The starting design is an 89-residue minibinder that rests its first two helices, and the loop between them, against strands and loops of a bacterial mRNA interferase. All structures and outcomes here are computed predictions, and real binding may differ.

Target: MKEQFDIWLVNLNPARGTEPGKIRPSVIIQTNLLNQVGHPSTLICPITSQISEDENILRVKVDQKETGLDQDSEILVDQIRALDNRRFLEKLGKISKEKALELQEKLKALMDF

Starting design: SEEEEILEQARELIEFLAAEIKDPDSELGSKMLKALIKKIIKLLSAVKPSKEVKELAKELKELTKEVRGKLKPKDFEELMKQIDEVINQ

This is the structural model for those sequences.
Amino acid sequence: MKEQFDIWLVNLNPARGTEPGKIRPSVIIQTNLLNQVGHPSTLICPITSQISEDENILRVKVDQKETGLDQDSEILVDQIRALDNRRFLEKLGKISKEKALELQEKLKALMDF
Amino acid sequence: SEEEEILEQARELIEFLAAEIKDPDSELGSKMLKALIKKIIKLLSAVKPSKEVKELAKELKELTKEVRGKLKPKDFEELMKQIDEVINQ
């Protein structure tokens, strides 16, 4: 059901340290090899509606129109989390192929791959 | 038990919804509110009818009324019908 680059509403509570908490949208970055076999957790990056003014390696901009979000938003590339599958509430949409490629490149850059 | 875990998740999400309604900095707009309320309805529908399920559904109904202005009218009507089905089962 959940697929890589889908956007889901997820429960991130309780907040931990500087990590974003609350119920918020997130994009699945986990390989479909794991998603297809029902791996009990799923890797995500959270999404925020707080738009940065400058391009940077830590953010990928996503459009409301293409994603099913309530407003234009940004993927928090460095806030990778593994979430128990029970934390996934509802599918909201999917990022475009163009934004998926940008996200993949930024993830590689953050990990020096 | 599985049913007890489902009810605990529903209680948790109802608490979060109530808190988000009161938070002026909430990022939950129309589509995310609809999705959250739909998830709570699915959880309450997934367990056998009980007094607790009815009480939680009535609480969800009142919270959904409080966010009526943030929901599209068609979505509000649909959600309210689904909540009533849980209450009246």

On helix 1, binder L13 lies against target L89 and F16 against target N13 and I23, while E5 and Q9 reach target R86. In the loop, binder E27 bonds to target R24 and S49. Where helix 2 begins, the backbone of binder residues 29 to 32 hydrogen-bonds to target D70, and M32 covers target L9 and P25. Farther along, binder L36 meets target I23, and A35, K39 and K42 face target L89 and E90.

Against the target, the G29A/L36M/K38E form is predicted to perform far worse than the starting design. It cannot be placed reliably, so only the old contacts offer clues: G29 bonds to target D70, L36 meets target I23, and K38 grazes target E90. A glutamate at 38 could repel that acid, but the swaps cannot be judged separately.

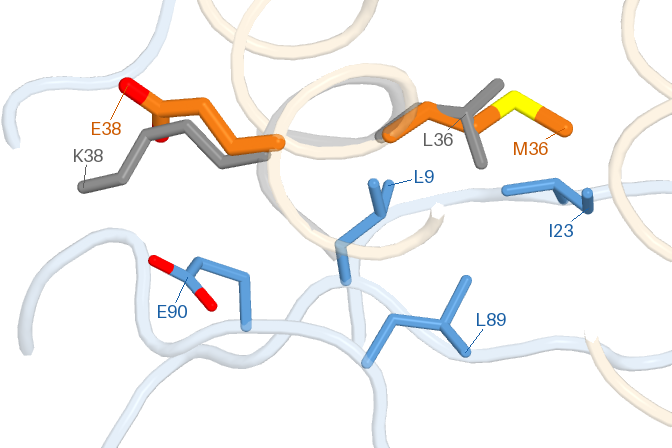
L36M and K38E near target L9, I23, L89 and E90, with old side chains gray, new ones orange and target residues blue. Each close-up shows one of several predicted models, with close polar atoms joined by dashes; only those that persist from model to model count as bonds in the text.

With F16Y, the binder outperforms the starting design in the prediction and becomes the current lead. The ring keeps target N13 and trades target I23 for N11, polar surroundings that plausibly suit a tyrosine. Binder E12 loses its hydrogen bond to target N11, but E20 gains one to the backbone of target I23, and E27 adds bonds to target T48 and the S49 backbone.

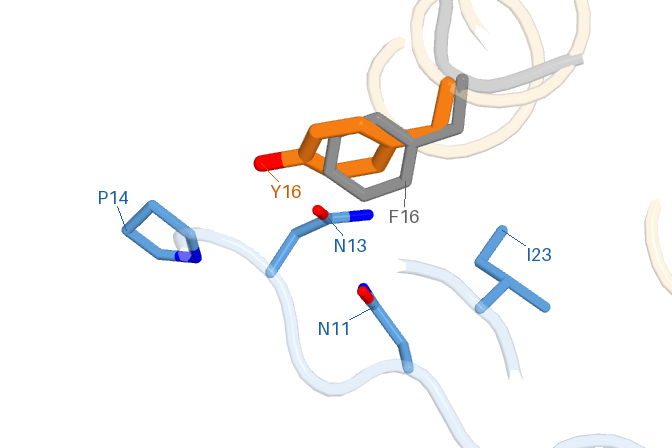
F16Y among target N11, N13, P14 and I23.

Bearing L13F/E27F/A35L, the binder is expected to bind much less strongly than the current lead. F27 spreads over target P25, I47, T48, S49, Q71 and S73, but gives up glutamate's side-chain hydrogen bonds and its salt bridge to target R24. F13 adds target N11 and I23, while L35 stays on target E90, which loses its salt bridge to binder K42. Touching more surface does not by itself make a better interface.

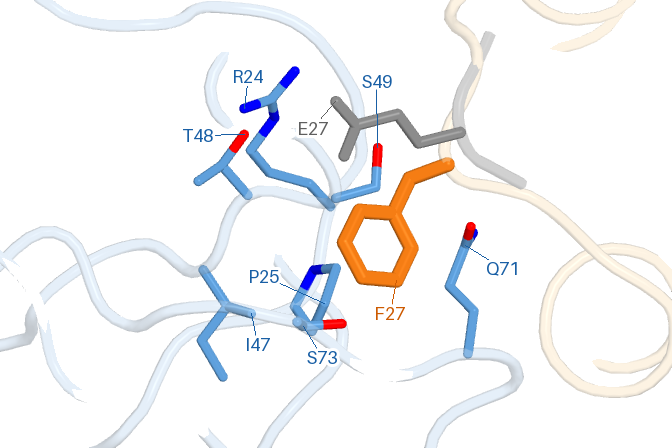
E27F beside target R24, P25, T48, S49 and Q71.

The D25M/A35N/K42A variant is a far weaker predicted binder than the current lead, with no dependable placement on the target. In the lead, D25 only skims target K22, while A35 and K42 both engage target E90. Removing lysine's charge and enlarging the alanine may disturb that patch.

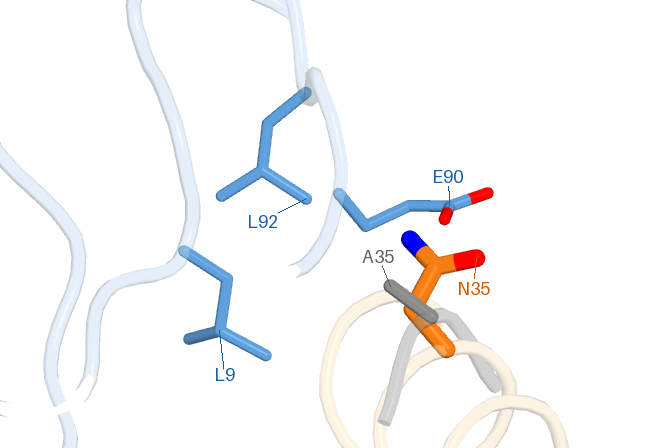
A35N near target L9, E90 and L92.

In the L13V/Y16F/L36K variant, the modelled interaction is greatly weakened, and no trustworthy complex emerges. The swaps shorten the side chain facing target L89, undo the helpful tyrosine, and bring a charge to hydrophobic target I23. Any of these could contribute.

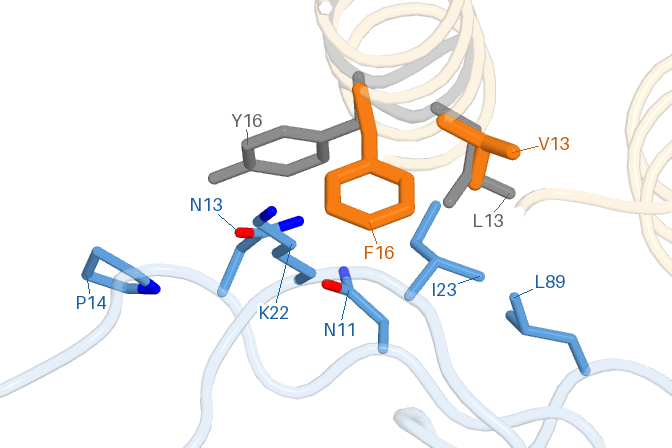
Y16F and L13V laid onto the earlier design's pose, with target N11, N13, I23 and L89.

Once L13F alone is in the sequence, predicted affinity is much lower. The ring keeps leucine's contact with target L89 and adds target N11, so no lost contact explains the drop. Phenylalanine may be the wrong shape here, and it could account for much of the earlier L13F/E27F/A35L result.

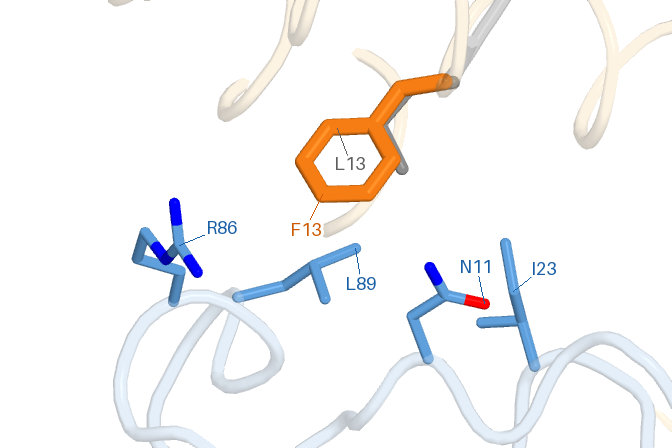
L13F among target N11, I23, R86 and L89.

The S30P form is computed to perform on a par with the current lead and is not kept. Proline has no backbone NH to offer target D70 and rests its ring there instead. Its good fit at the start of a helix may offset the missing hydrogen bond.

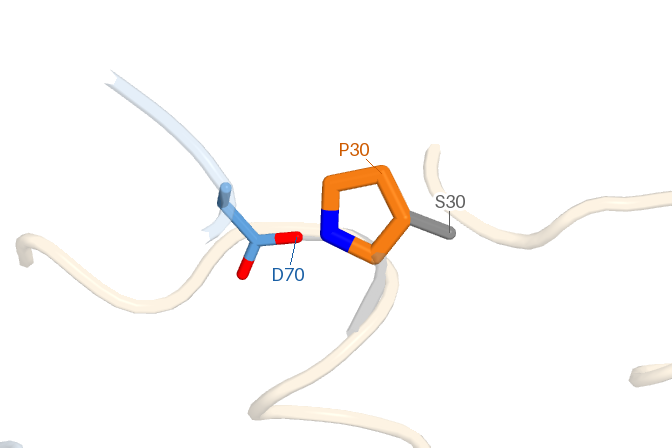
S30P next to target D70.

With L28F/K31N/Q89N, the binder is predicted to outperform the current lead, and these swaps are carried forward with F16Y. F28 retains target I23 and extends to target L9, covering more of the hydrophobic strand surface. N31 replaces lysine's packing with a hydrogen bond to the backbone of target G68 and keeps its own backbone bond to target D70. Binder residue 89 makes no lasting contact either way, so the other swaps are likelier contributors, though neither is isolated.

Nearby, the binder E27 backbone gains a bond to target Q71 as its salt bridge to target R24 disappears. Binder Y16 leaves target N11, and E20 loses its bond to target I23.

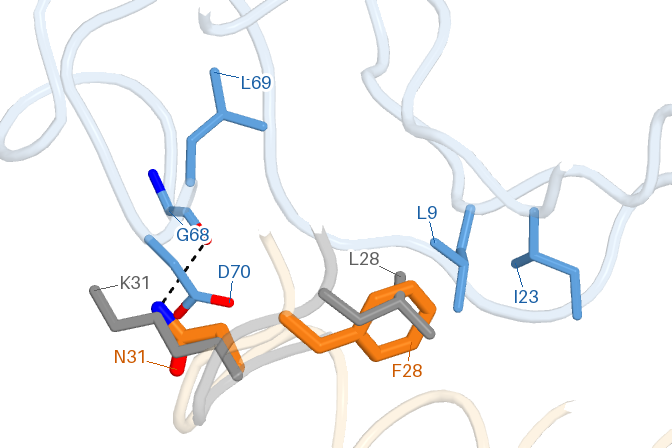
K31N and L28F with target L9, I23, G68, L69 and D70.

Bearing Y16M/M32F/L36I, the binder is modelled as binding far less strongly. M16 leaves target N13 for N11, G21 and K22 while keeping I23. F32 adds packing against target L69 and D70, and I36 adds target L9. Losing the tyrosine ring or crowding the hydrophobic patch could be costly, but the contacts do not settle which.

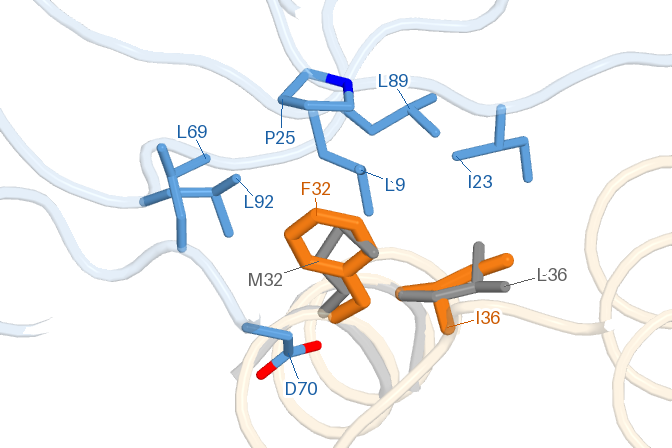
M32F and L36I near target L9, I23, P25, L69 and L92.

The Q9L/S30K/L36V variant is expected to be a much weaker binder than the current lead. Binder position 9 remains marginal, and K30 preserves the backbone bond to target D70. The shorter V36 only brushes target L9 and I23, where leucine sits firmly on I23. That looser fit is a plausible cause, despite gains elsewhere such as binder Y16 against target P20.

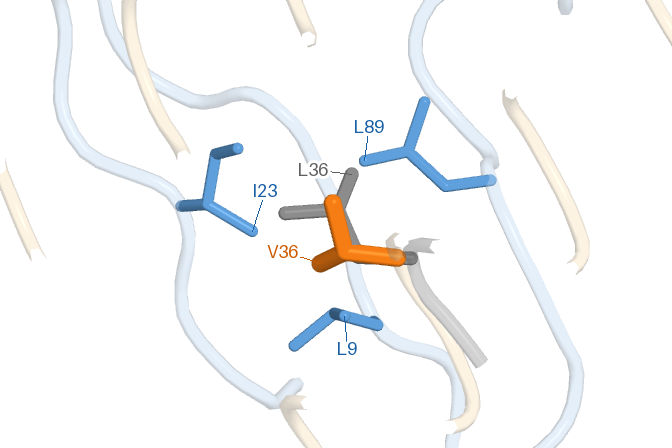
L36V facing target L9, I23 and L89.

When S30P is made in the current lead, the predicted interaction is again preserved, and serine stays. This time proline gives up the backbone bond and hardly reaches target D70, which suggests that this particular bond is dispensable while its neighbors remain.

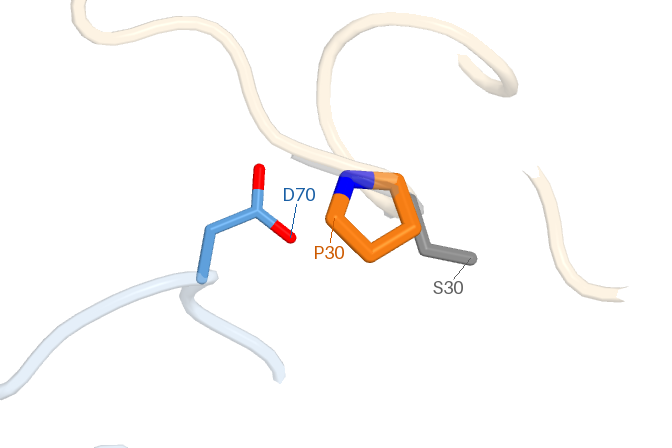
S30P beside target D70.

Once M32R is in the sequence, computed affinity falls sharply. Arginine keeps target L9, P25 and the backbone bond to target D70, but loses target L92. Burying a charge among these nonpolar residues is probably expensive. The disturbance also spreads: binder L36 leaves target I23, E27 loses target Q71, and Y16 shifts from target N13 toward K22.

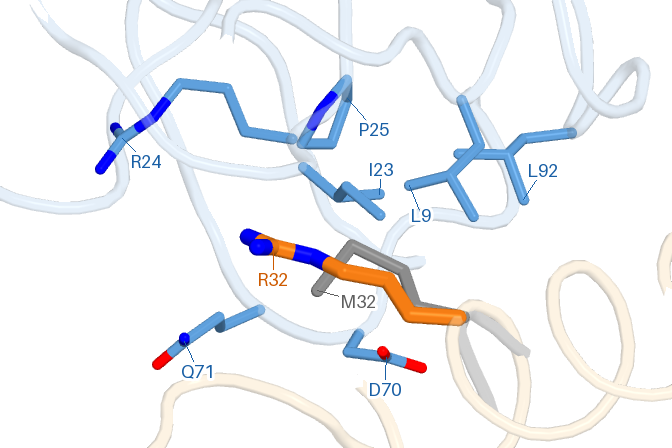
M32R among target L9, P25, D70 and L92.

Against the target, the L13M/F28M/K42F form is predicted to perform far worse than the current lead. M13 still meets target L89, but M28 holds only target I23, without the ring's reach to L9. F42 loses both the packing and the salt bridge at target E90. The hydrophobic and electrostatic losses may both matter.

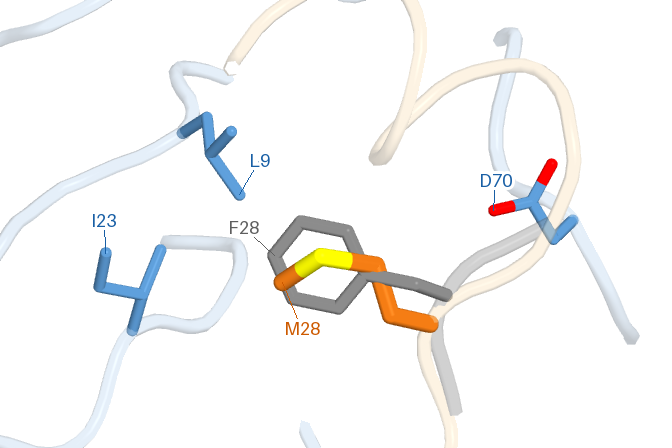
F28M near target L9, I23 and D70.

With L13I/N31S/K42I, the binder underperforms the current lead by a wide predicted margin. S31 keeps the bonds to target G68 and D70 and adds another to D70. However, I13 scarcely reaches target L89, and I42 merely grazes target E90 with no salt bridge, making the isoleucines the likelier liabilities.

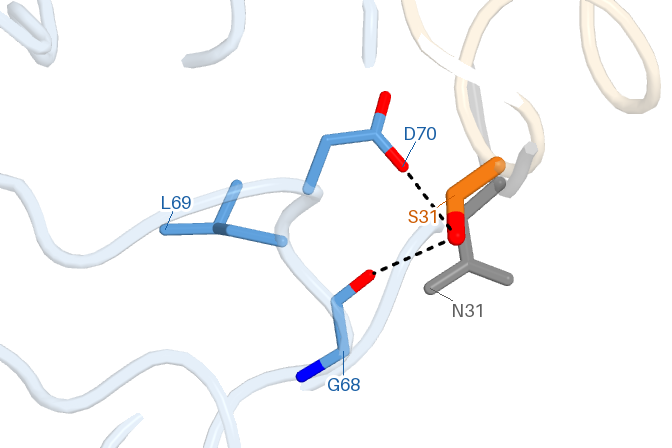
N31S alongside target G68, L69 and D70.

Bearing Q9E, the binder is expected to bind with about unchanged strength, and the swap is dropped. Like glutamine, glutamate only skims target R86 and L89. No salt bridge forms with the arginine, despite the complementary charge.

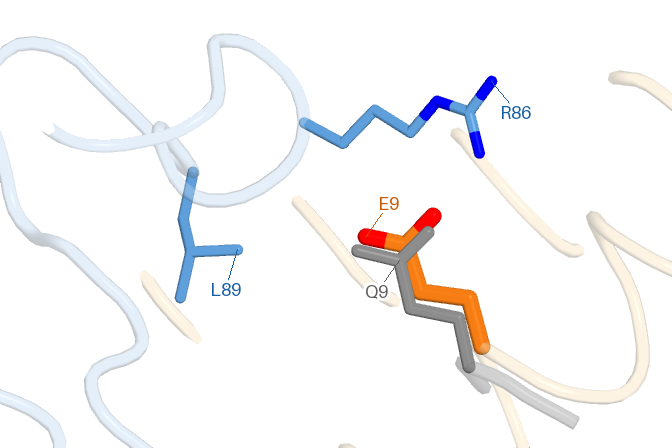
Q9E near target R86 and L89.

The K39H variant is little different from the current lead in predicted binding, so lysine stays. Histidine remains against target L89, hydrogen-bonds to its backbone and adds target E90. Meanwhile binder L13 loses target L89, L36 loses target I23, and Y16 moves from target N13 toward K22. The gains and losses appear to cancel.

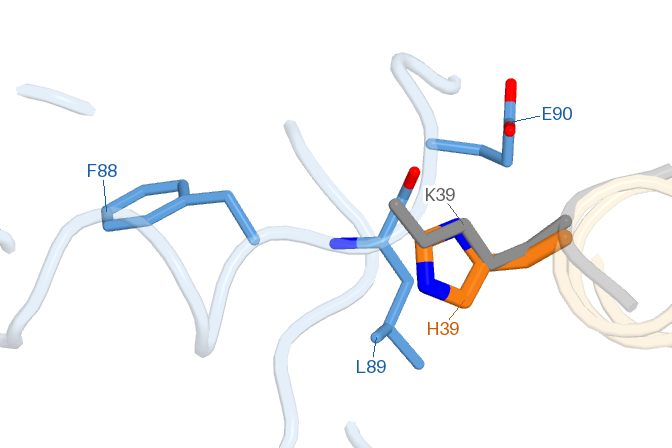
K39H beside target F88, L89 and E90.

In the E27L/F28Y/L36A variant, the modelled interaction is severely weakened, and the binder's position becomes uncertain. Judging from the lead, L27 cannot make glutamate's hydrogen bond to target S49, Y28 brings a hydroxyl toward nonpolar target L9 and I23, and A36 may be too short to reach target I23.

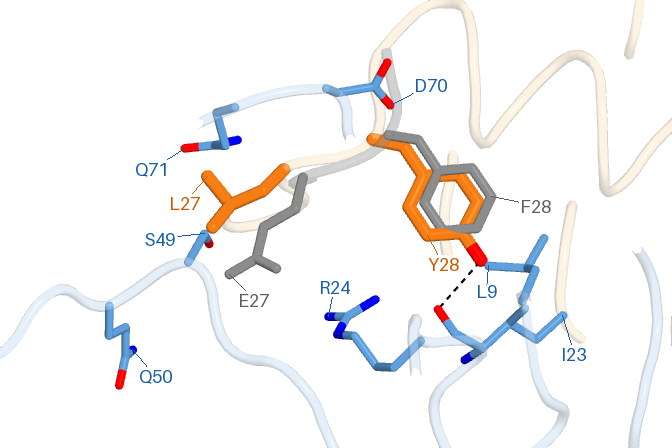
E27L and F28Y with target L9, I23, R24, S49 and Q71.

The best design overall is F16Y/L28F/K31N/Q89N, which is predicted to be far better than the start and has a confidently modelled interface.

Final design: SEEEEILEQARELIEYLAAEIKDPDSEFGSNMLKALIKKIIKLLSAVKPSKEVKELAKELKELTKEVRGKLKPKDFEELMKQIDEVINN

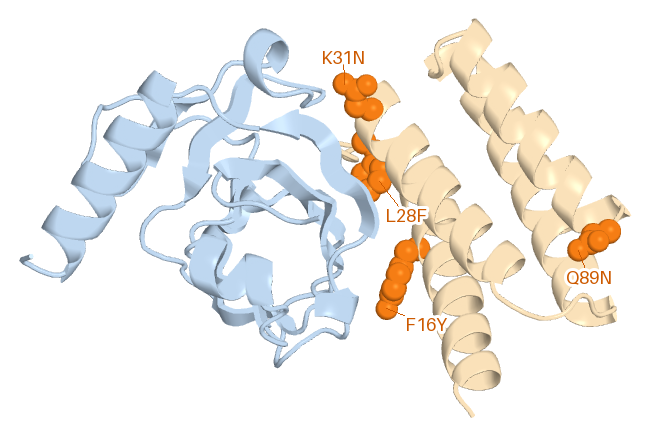
The whole final complex, with the target pale blue, the binder pale orange and side chains that differ from the start as orange spheres.

For this target, the predictions favor a binder that covers the hydrophobic patch of target L9, I23, P25 and L92 with F28, M32 and L36, and presents the backbone at the start of helix 2 to target D70. On helix 1, they favor leucine at 13 against target L89, and tyrosine over phenylalanine at 16 beside target N13. Polar residues complete the rim: binder E27 at target S49 and Q71, N31 at target G68, and positively charged K38 and K42 at target E90. The binder tolerates Q9E, S30P and K39H without benefit.

The clearest things to avoid are phenylalanine at binder position 13 and arginine at 32, each very costly alone. Every variant replacing binder E27, L36 or K42 also fares much worse, though always with other swaps present. The predictions therefore lean toward keeping these, and toward matching shape and polarity over simply adding contacts.